Mutating a minibinder against bacterial GemA

The target was the bacterial protein GemA, with this sequence: MTPSNSALARIHIAKKELALTDEAYRDILHHYFQVDSAKELNERQARDLINLFKAKGWQPRFDGQKQQRKTDGQYLEIKPGPAAKQQRKVLALWHALGYDINKIHARVKKQFGVDRFEWLEDSKALHILITDLEHRLKTQGTQKK

The starting minibinder had this sequence: SRDDDELMRRFLAFLDANSSDASFRRQRRILRRRLDRSTSRRERFLLRIFIEILDELMAWRAQ

This is the structural model for those sequences.
Amino acid sequence: MTPSNSALARIHIAKKELALTDEAYRDILHHYFQVDSAKELNERQARDLINLFKAKGWQPRFDGQKQQRKTDGQYLEIKPGPAAKQQRKVLALWHALGYDINKIHARVKKQFGVDRFEWLEDSKALHILITDLEHRLKTQGTQKK
Amino acid sequence: SRDDDELMRRFLAFLDANSSDASFRRQRRILRRRLDRSTSRRERFLLRIFIEILDELMAWRAQ
């Protein structure tokens, strides 16, 4: 029994949004399902493939309530303290720019040598981030294509 | 964005409700006209994907 048209569409969209190469996609089909094409999957296998893509980080945006909750639920916990106001400001700017929250750690590691954003409590470093992100947000608004 | 989410949701709902080649051809024409008028990079990306999906489904059923 072939998968529903909606299931095949979801698989195709996930492949494109994850930017999988045809080779990587084919490898997934071969390793997990022993097929050459999504058309050869049954309904159960198509569901399993969708869940595998979700486990690999695919966030289907067409369930707007779920995607919004997941994005909001990925915000870092900020402890009370003297740096908290600046840290929350950085996170708010990061979100306003549309950046992936998980990439903030790489940014602060590269620029300040701190492995996790929530460990960056230096007021001067946080001010540098705030100033840069405010500038990017200002120019992003004027760079509309 | 919410517009992109709605576009996706409506396309998937269309596929759940329709299975004939005639409905797919009609939907393809609608999507293509929207693609021709669209200036949003994201919307164009999604519309191209939807058209590819309809073409694949029609080709598959012709077998």

All structures and effects on binding described here were computed rather than measured, with each verdict resting on how a structure prediction model rated the interface.

The first candidate carried W60F, in helix 3 of the binder, and scored about level with the start. The tryptophan had rested against target T2, L8 and K39. Phenylalanine kept only K39, adding a backbone hydrogen bond to it, while binder E56 gained a hydrogen bond to target H12. These bonds may have offset the smaller ring. The starting design remained the running best.

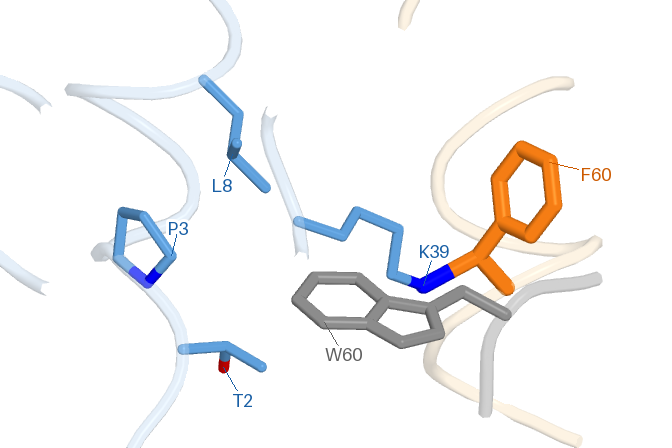
W60F is shown near target T2, P3, L8 and K39, with the old side chain gray, the new one orange and target residues blue. Only one of the repeated predictions is pictured each time, with dashes for its possible hydrogen bonds; a bond that most other predictions lack is treated as absent in the text.

With F24D/L57V, in helices 2 and 3, predicted affinity fell. Binder F24 had only grazed target N5, whereas L57 had packed against it. The variant could not be placed reliably on the target. Both mutations removed hydrophobic bulk, which may have loosened the helical bundle, but their effects could not be separated.

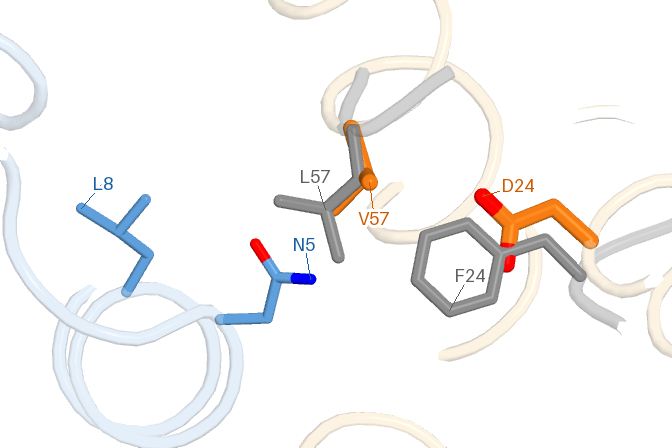
L57V and F24D are shown with target N5 and L8.

I30M, in helix 2, left predicted affinity essentially unchanged. Neither side chain made lasting contact with the target, consistent with a mild hydrophobic swap outside the interface. Elsewhere, binder R9 lost its hydrogen bond to the backbone of target F62 at no evident cost. The mutation was not kept.

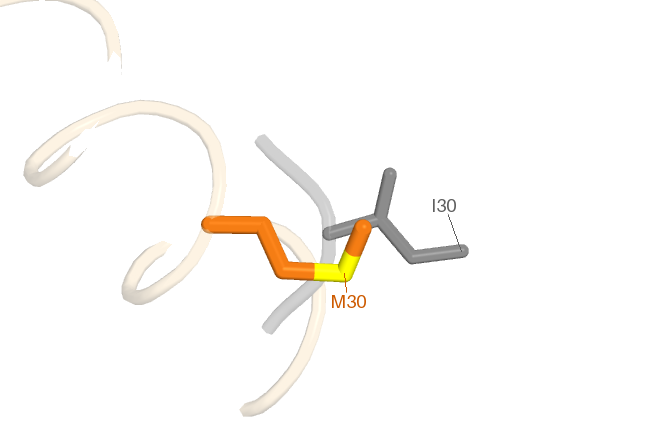
I30M is shown with no target residue near enough to draw.

F11A/L15Y/W60N was inferior by the score. In helix 1, binder F11 had brushed target A9 and L15 had lain against target N5 and S6, while W60 had covered target T2, L8 and K39. No dependable binding arrangement emerged for the variant. Losing large aromatic rings or crowding position 15 could each have been responsible.

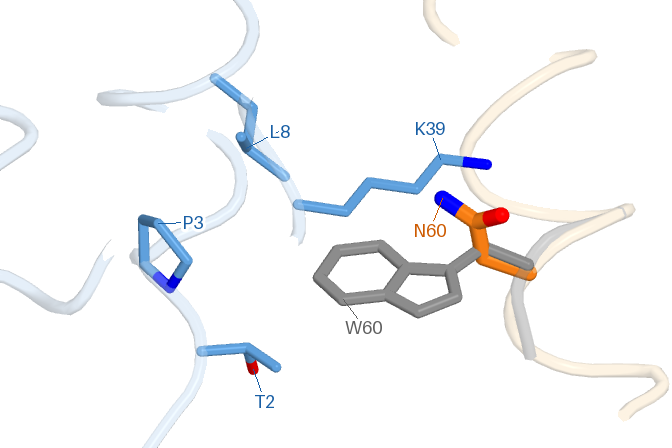
W60N is overlaid on the earlier design's pose beside target T2, P3, L8 and K39.

The candidate M8H/N18F/R42K scored below the running best. Binder M8, in helix 1, had nestled against target I13 and F62, while loop residue N18 had scarcely reached target N5 and R42, in helix 3, had no consistent partner. The variant's position on the target was uncertain. Polar histidine may have suited the greasy I13 and F62 patch poorly, although it was not tested alone.

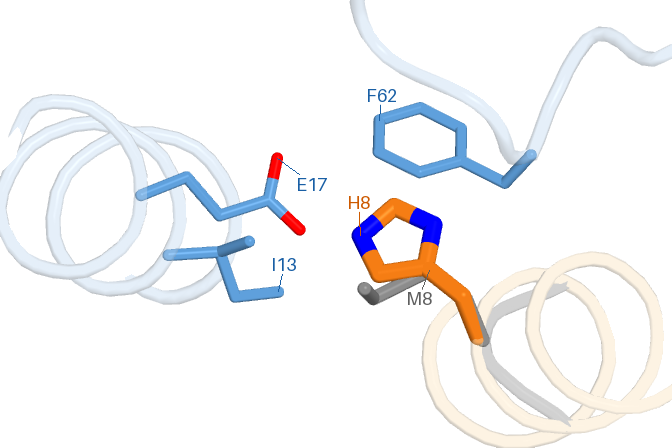
M8H is overlaid on the earlier design's pose near target I13, E17 and F62.

L12Q/L15V, both in helix 1, was predicted to bind more weakly. Binder L12 had packed against target R10 and F62, and L15 against target N5 and S6. The new contacts could not be modelled with confidence. Glutamine put a polar amide where leucine had met an aromatic ring, and valine is shorter and less favorable in helices, so either could have contributed.

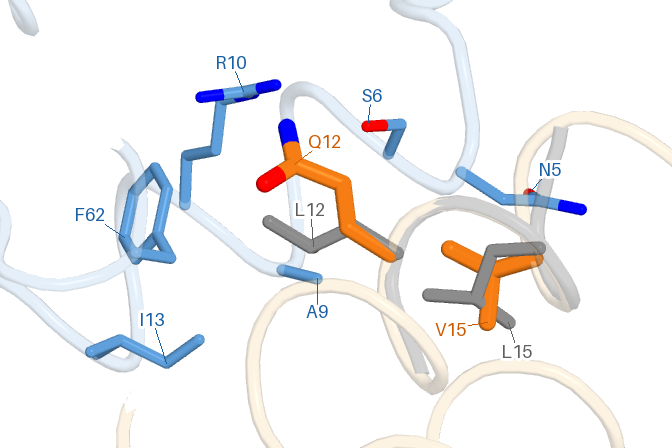
L12Q and L15V are overlaid on the earlier design's pose with target N5, S6, R10 and F62.

R2Y, at the beginning of helix 1, scored about the same as the running best. Arginine had no regular partner on the target, while tyrosine reached target K79, and binder R9 again lost its hydrogen bond to the target F62 backbone. The added peripheral contact brought no net benefit, and the mutation was set aside.

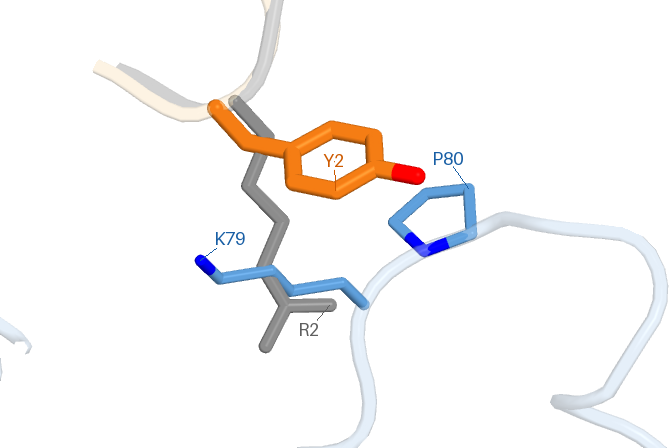
R2Y is shown near target K79 and P80, with the old binder overlaid on the new pose.

For L12A/D16N/E56D, predicted affinity fell. Besides the packing of L12, the old residues had supplied a glancing contact from D16 in helix 1 to target S6 and a salt bridge from E56 in helix 3 to target K39. The variant had no trustworthy placement. Alanine removed most of a hydrophobic side chain and aspartate shortened the reach of a charge, both plausible costs.

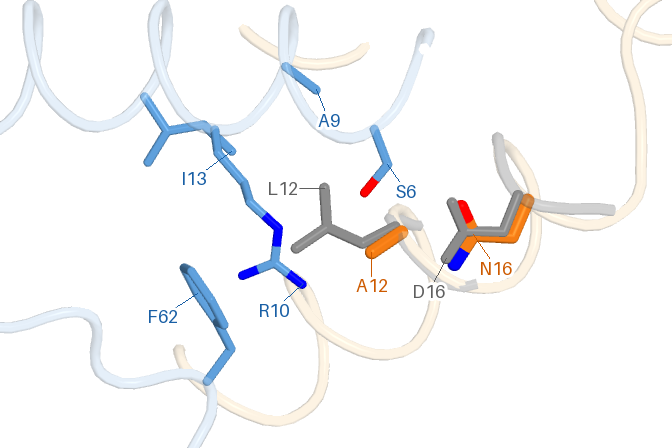
L12A and D16N are overlaid on the earlier design's pose near target S6, R10 and F62.

R2E made no appreciable difference to the score and was not carried forward. Neither arginine nor glutamate engaged the target steadily. Since both an aromatic ring and a reversed charge were tolerated, binder position 2 appeared to matter little.

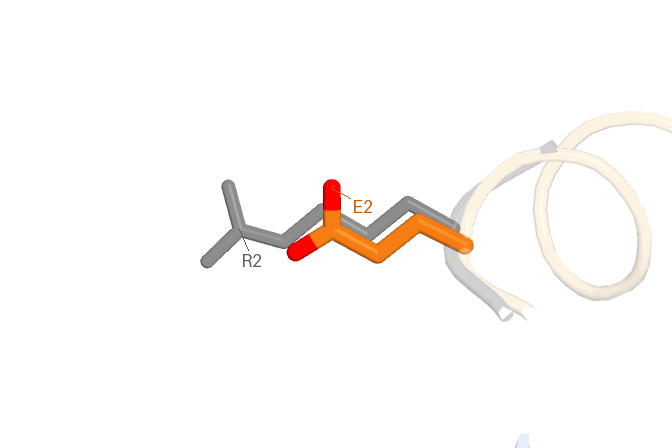
R2E is shown with the old binder overlaid on the new pose and no target residue within drawing range.

L12K on its own was inferior by the score. Leucine had sat against target R10 and F62, and with lysine the binder had no convincing docked position. A positive charge probably fitted badly beside an arginine and a hydrophobic ring. This result isolated position 12, and a need for nonpolar bulk there would also fit the earlier glutamine and alanine candidates.

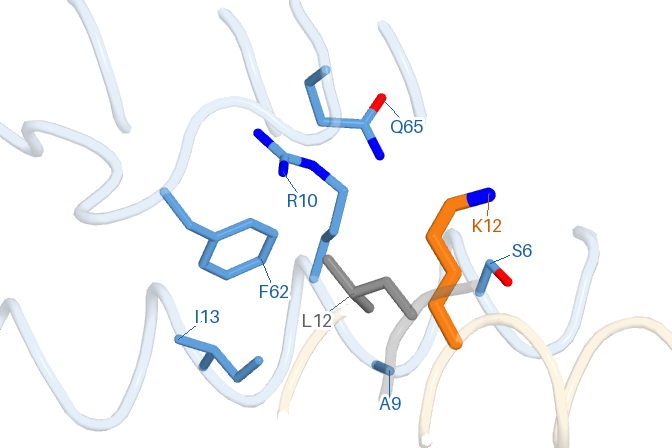
L12K is shown among target S6, A9, R10, I13, F62 and Q65.

L46Y, in helix 3, was predicted to bind more tightly. Leucine had hardly met target E17, whereas tyrosine packed against it and formed a hydrogen bond. Its longer reach and hydroxyl donor likely suited the glutamate, which leucine had no means of bonding to. Although the bond from binder R9 to the target F62 backbone disappeared, this candidate became the running best.

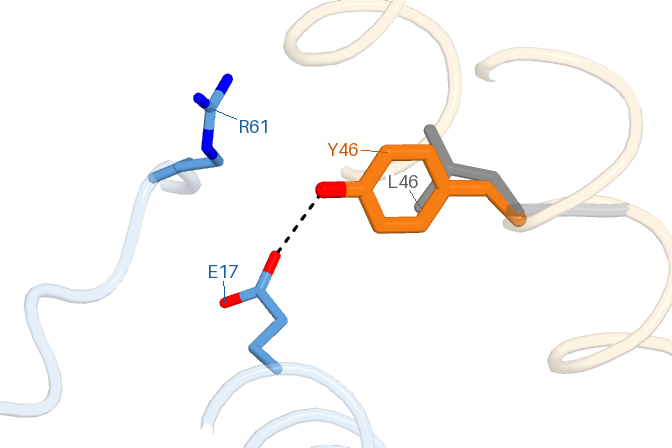
L46Y is shown with target E17 and R61, with the old binder overlaid on the new pose.

When E56M was added, predicted affinity rose sharply. In the running best, binder E56 had only skimmed target H12, without the salt bridge to target K39 seen at the start. Methionine packed against H12, and the binder shifted so that its L57 met target L8 and its Q63 hydrogen-bonded to target K39. A flexible nonpolar chain probably lay against the histidine ring more readily than a poorly paired charge, which is costly to withdraw from water. E56M joined L46Y in the running best.

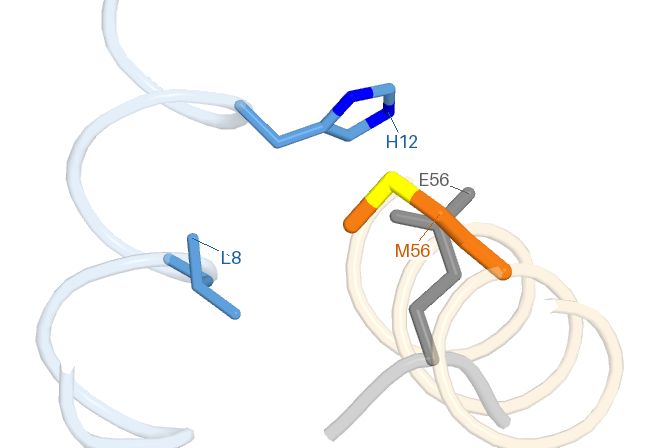
E56M is shown beside target L8 and H12.

M8I/I30M/D36N scored above the running best. Binder M8 had by then been leaning on target I13, and isoleucine instead met target F62. The binder moved again, bringing its F45 against target K16 and its Y46 against target E17. Positions 30 and 36, in helix 2, had no stable target contact before or after. M8I was the only mutation at the interface, but no candidate isolated its effect, and all three were retained.

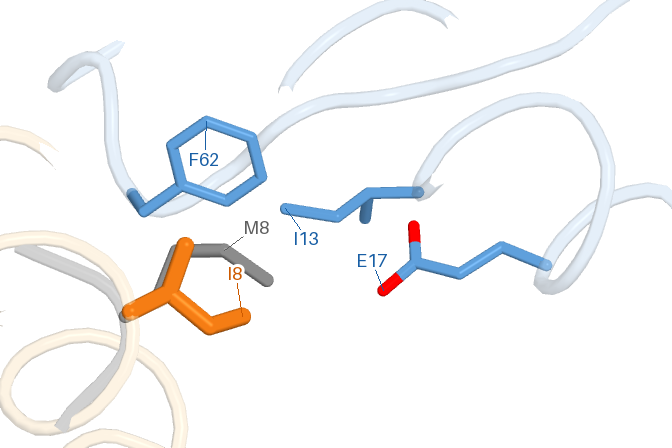
M8I is shown near target I13, E17 and F62, with the old binder overlaid on the new pose.

N18H, in the loop after helix 1, was neither superior nor inferior by the score. Asparagine had made fleeting contact with target N5, and histidine found no lasting partner. Little seemed to be gained or lost, and the running best stood.

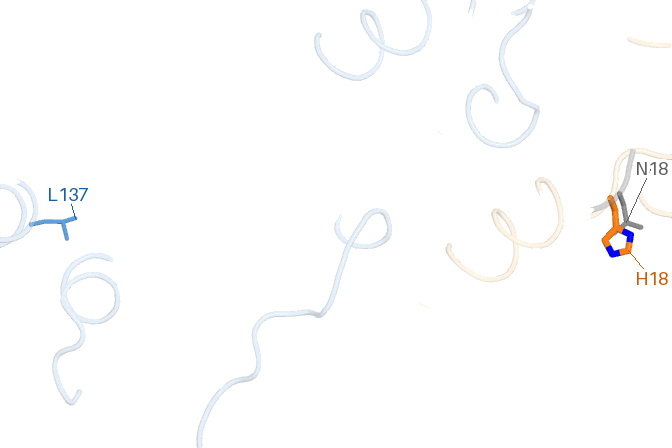
N18H is shown with target L137.

N18S/D21T was superior by the score. Serine lightly touched target N5 and L137, where asparagine had grazed only N5, and position 21 in helix 2 still had no steady contact. The gains appeared in helix 1, where binder R9 now packed against target Q65, binder R10 against target G98, and binder F14 against target L137. Changes around the loop may have let that helix settle more closely. Both mutations entered the running best, their separate shares unknown.

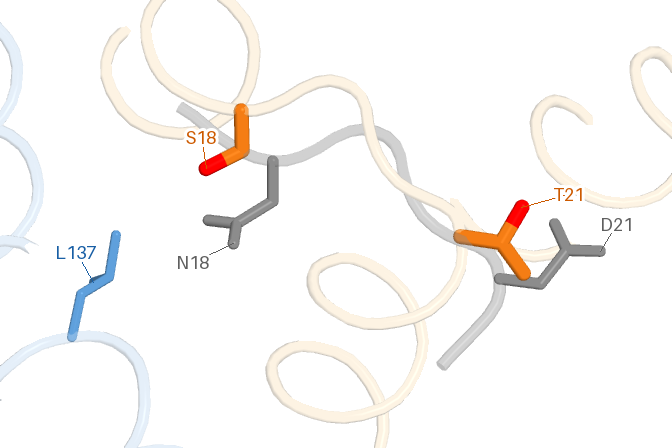
N18S and D21T are shown with target L137.

W60R scored far below the running best. Tryptophan had packed against target L8 and K39. Arginine kept L8 and made hydrogen bonds to target T2, N5 and the backbone of P3, but gave up K39, while binder R9 stopped packing against target Q65. Polar bonds near the target's chain end were apparently a poor trade for an aromatic surface, and a positive charge near K39 may have added to the cost.

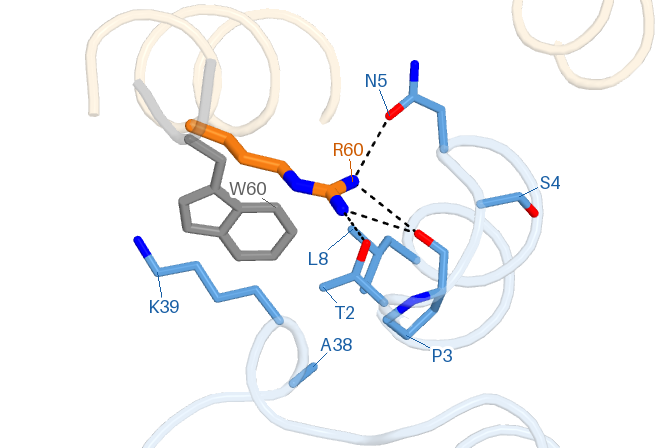
W60R is shown among target T2, P3, N5, L8 and K39.

I8M/W60E was predicted to bind much more weakly. The restored methionine touched target I13 as well as F62, while glutamate kept target K39 but lost L8. Binder R9 also lost its packing against target F62 and Q65, as did binder A13 against target H95. Neither mutation could be blamed alone, but a preference for a ring at position 60 would fit every substitution tried there, since only the phenylalanine candidate held level.

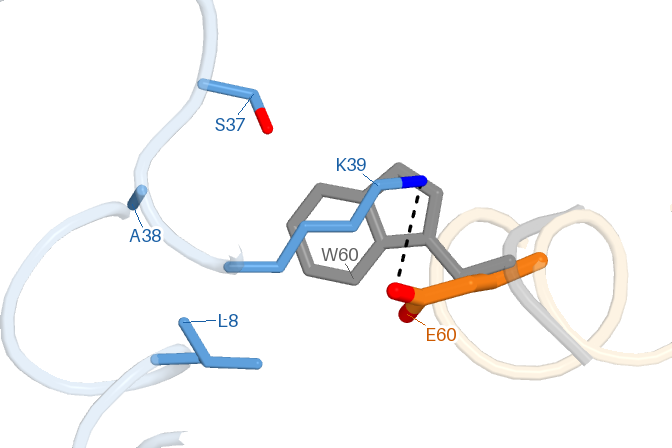
W60E is shown near target L8, S37, A38 and K39.

With R9K/L15Y/Y46F, predicted affinity fell steeply. Binder R9 had packed against target F62 and Q65, hydrogen-bonding to Q65 and to the F62 backbone. Binder L15 had rested on target N5 and S6, and Y46 had bonded to target E17. The variant could not be positioned with confidence. Lysine offers fewer hydrogen-bonding options than arginine, tyrosine is bulkier than leucine, and phenylalanine lacks the hydroxyl, so any of the mutations could have contributed.

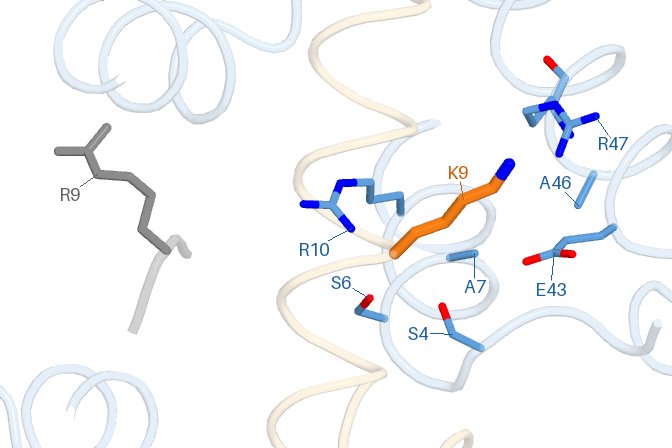
R9K is overlaid on the earlier design's pose with target S4, S6, A7, R10, E43, A46 and R47.

The best design overall carried M8I/N18S/D21T/I30M/D36N/L46Y/E56M. It was predicted to bind far more tightly than the start, with a confidently modelled interface. Its sequence was: SRDDDELIRRFLAFLDASSSTASFRRQRRMLRRRLNRSTSRRERFYLRIFIEILDMLMAWRAQ

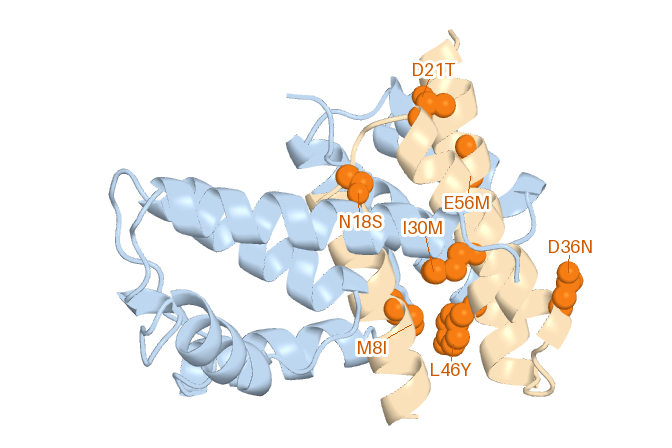
The whole final complex is shown with the target pale blue, the binder pale orange and side chains that differ from the start as orange spheres.

The predictions favored a binder that held GemA mainly through helices 1 and 3. On helix 1, this meant nonpolar side chains at positions 8 and 12 against target F62, leucine at 15 against target N5 and S6, and arginine at 9 beside target F62 and Q65. Of these, only L12 was tested alone. Binder A13, F14 and A17 extended the interface to target A92, L93, H95, A96 and L137.

On helix 3, the predictions favored a hydrogen-bonding tyrosine at 46 for target E17, methionine rather than glutamate at 56 for target H12, and an aromatic ring at 60 near target L8 and K39. Binder I49, E52 and I53, never varied, filled the stretch facing target A9, H12, I13 and K16. Position 2 and histidine at 18 offered no predicted gain, while serine at 18 was favored in combination with threonine at 21. The clearest things to avoid were a positive charge at 12 or 60 and, more tentatively, other small or polar replacements for those hydrophobic anchors and the combinations that replaced L15.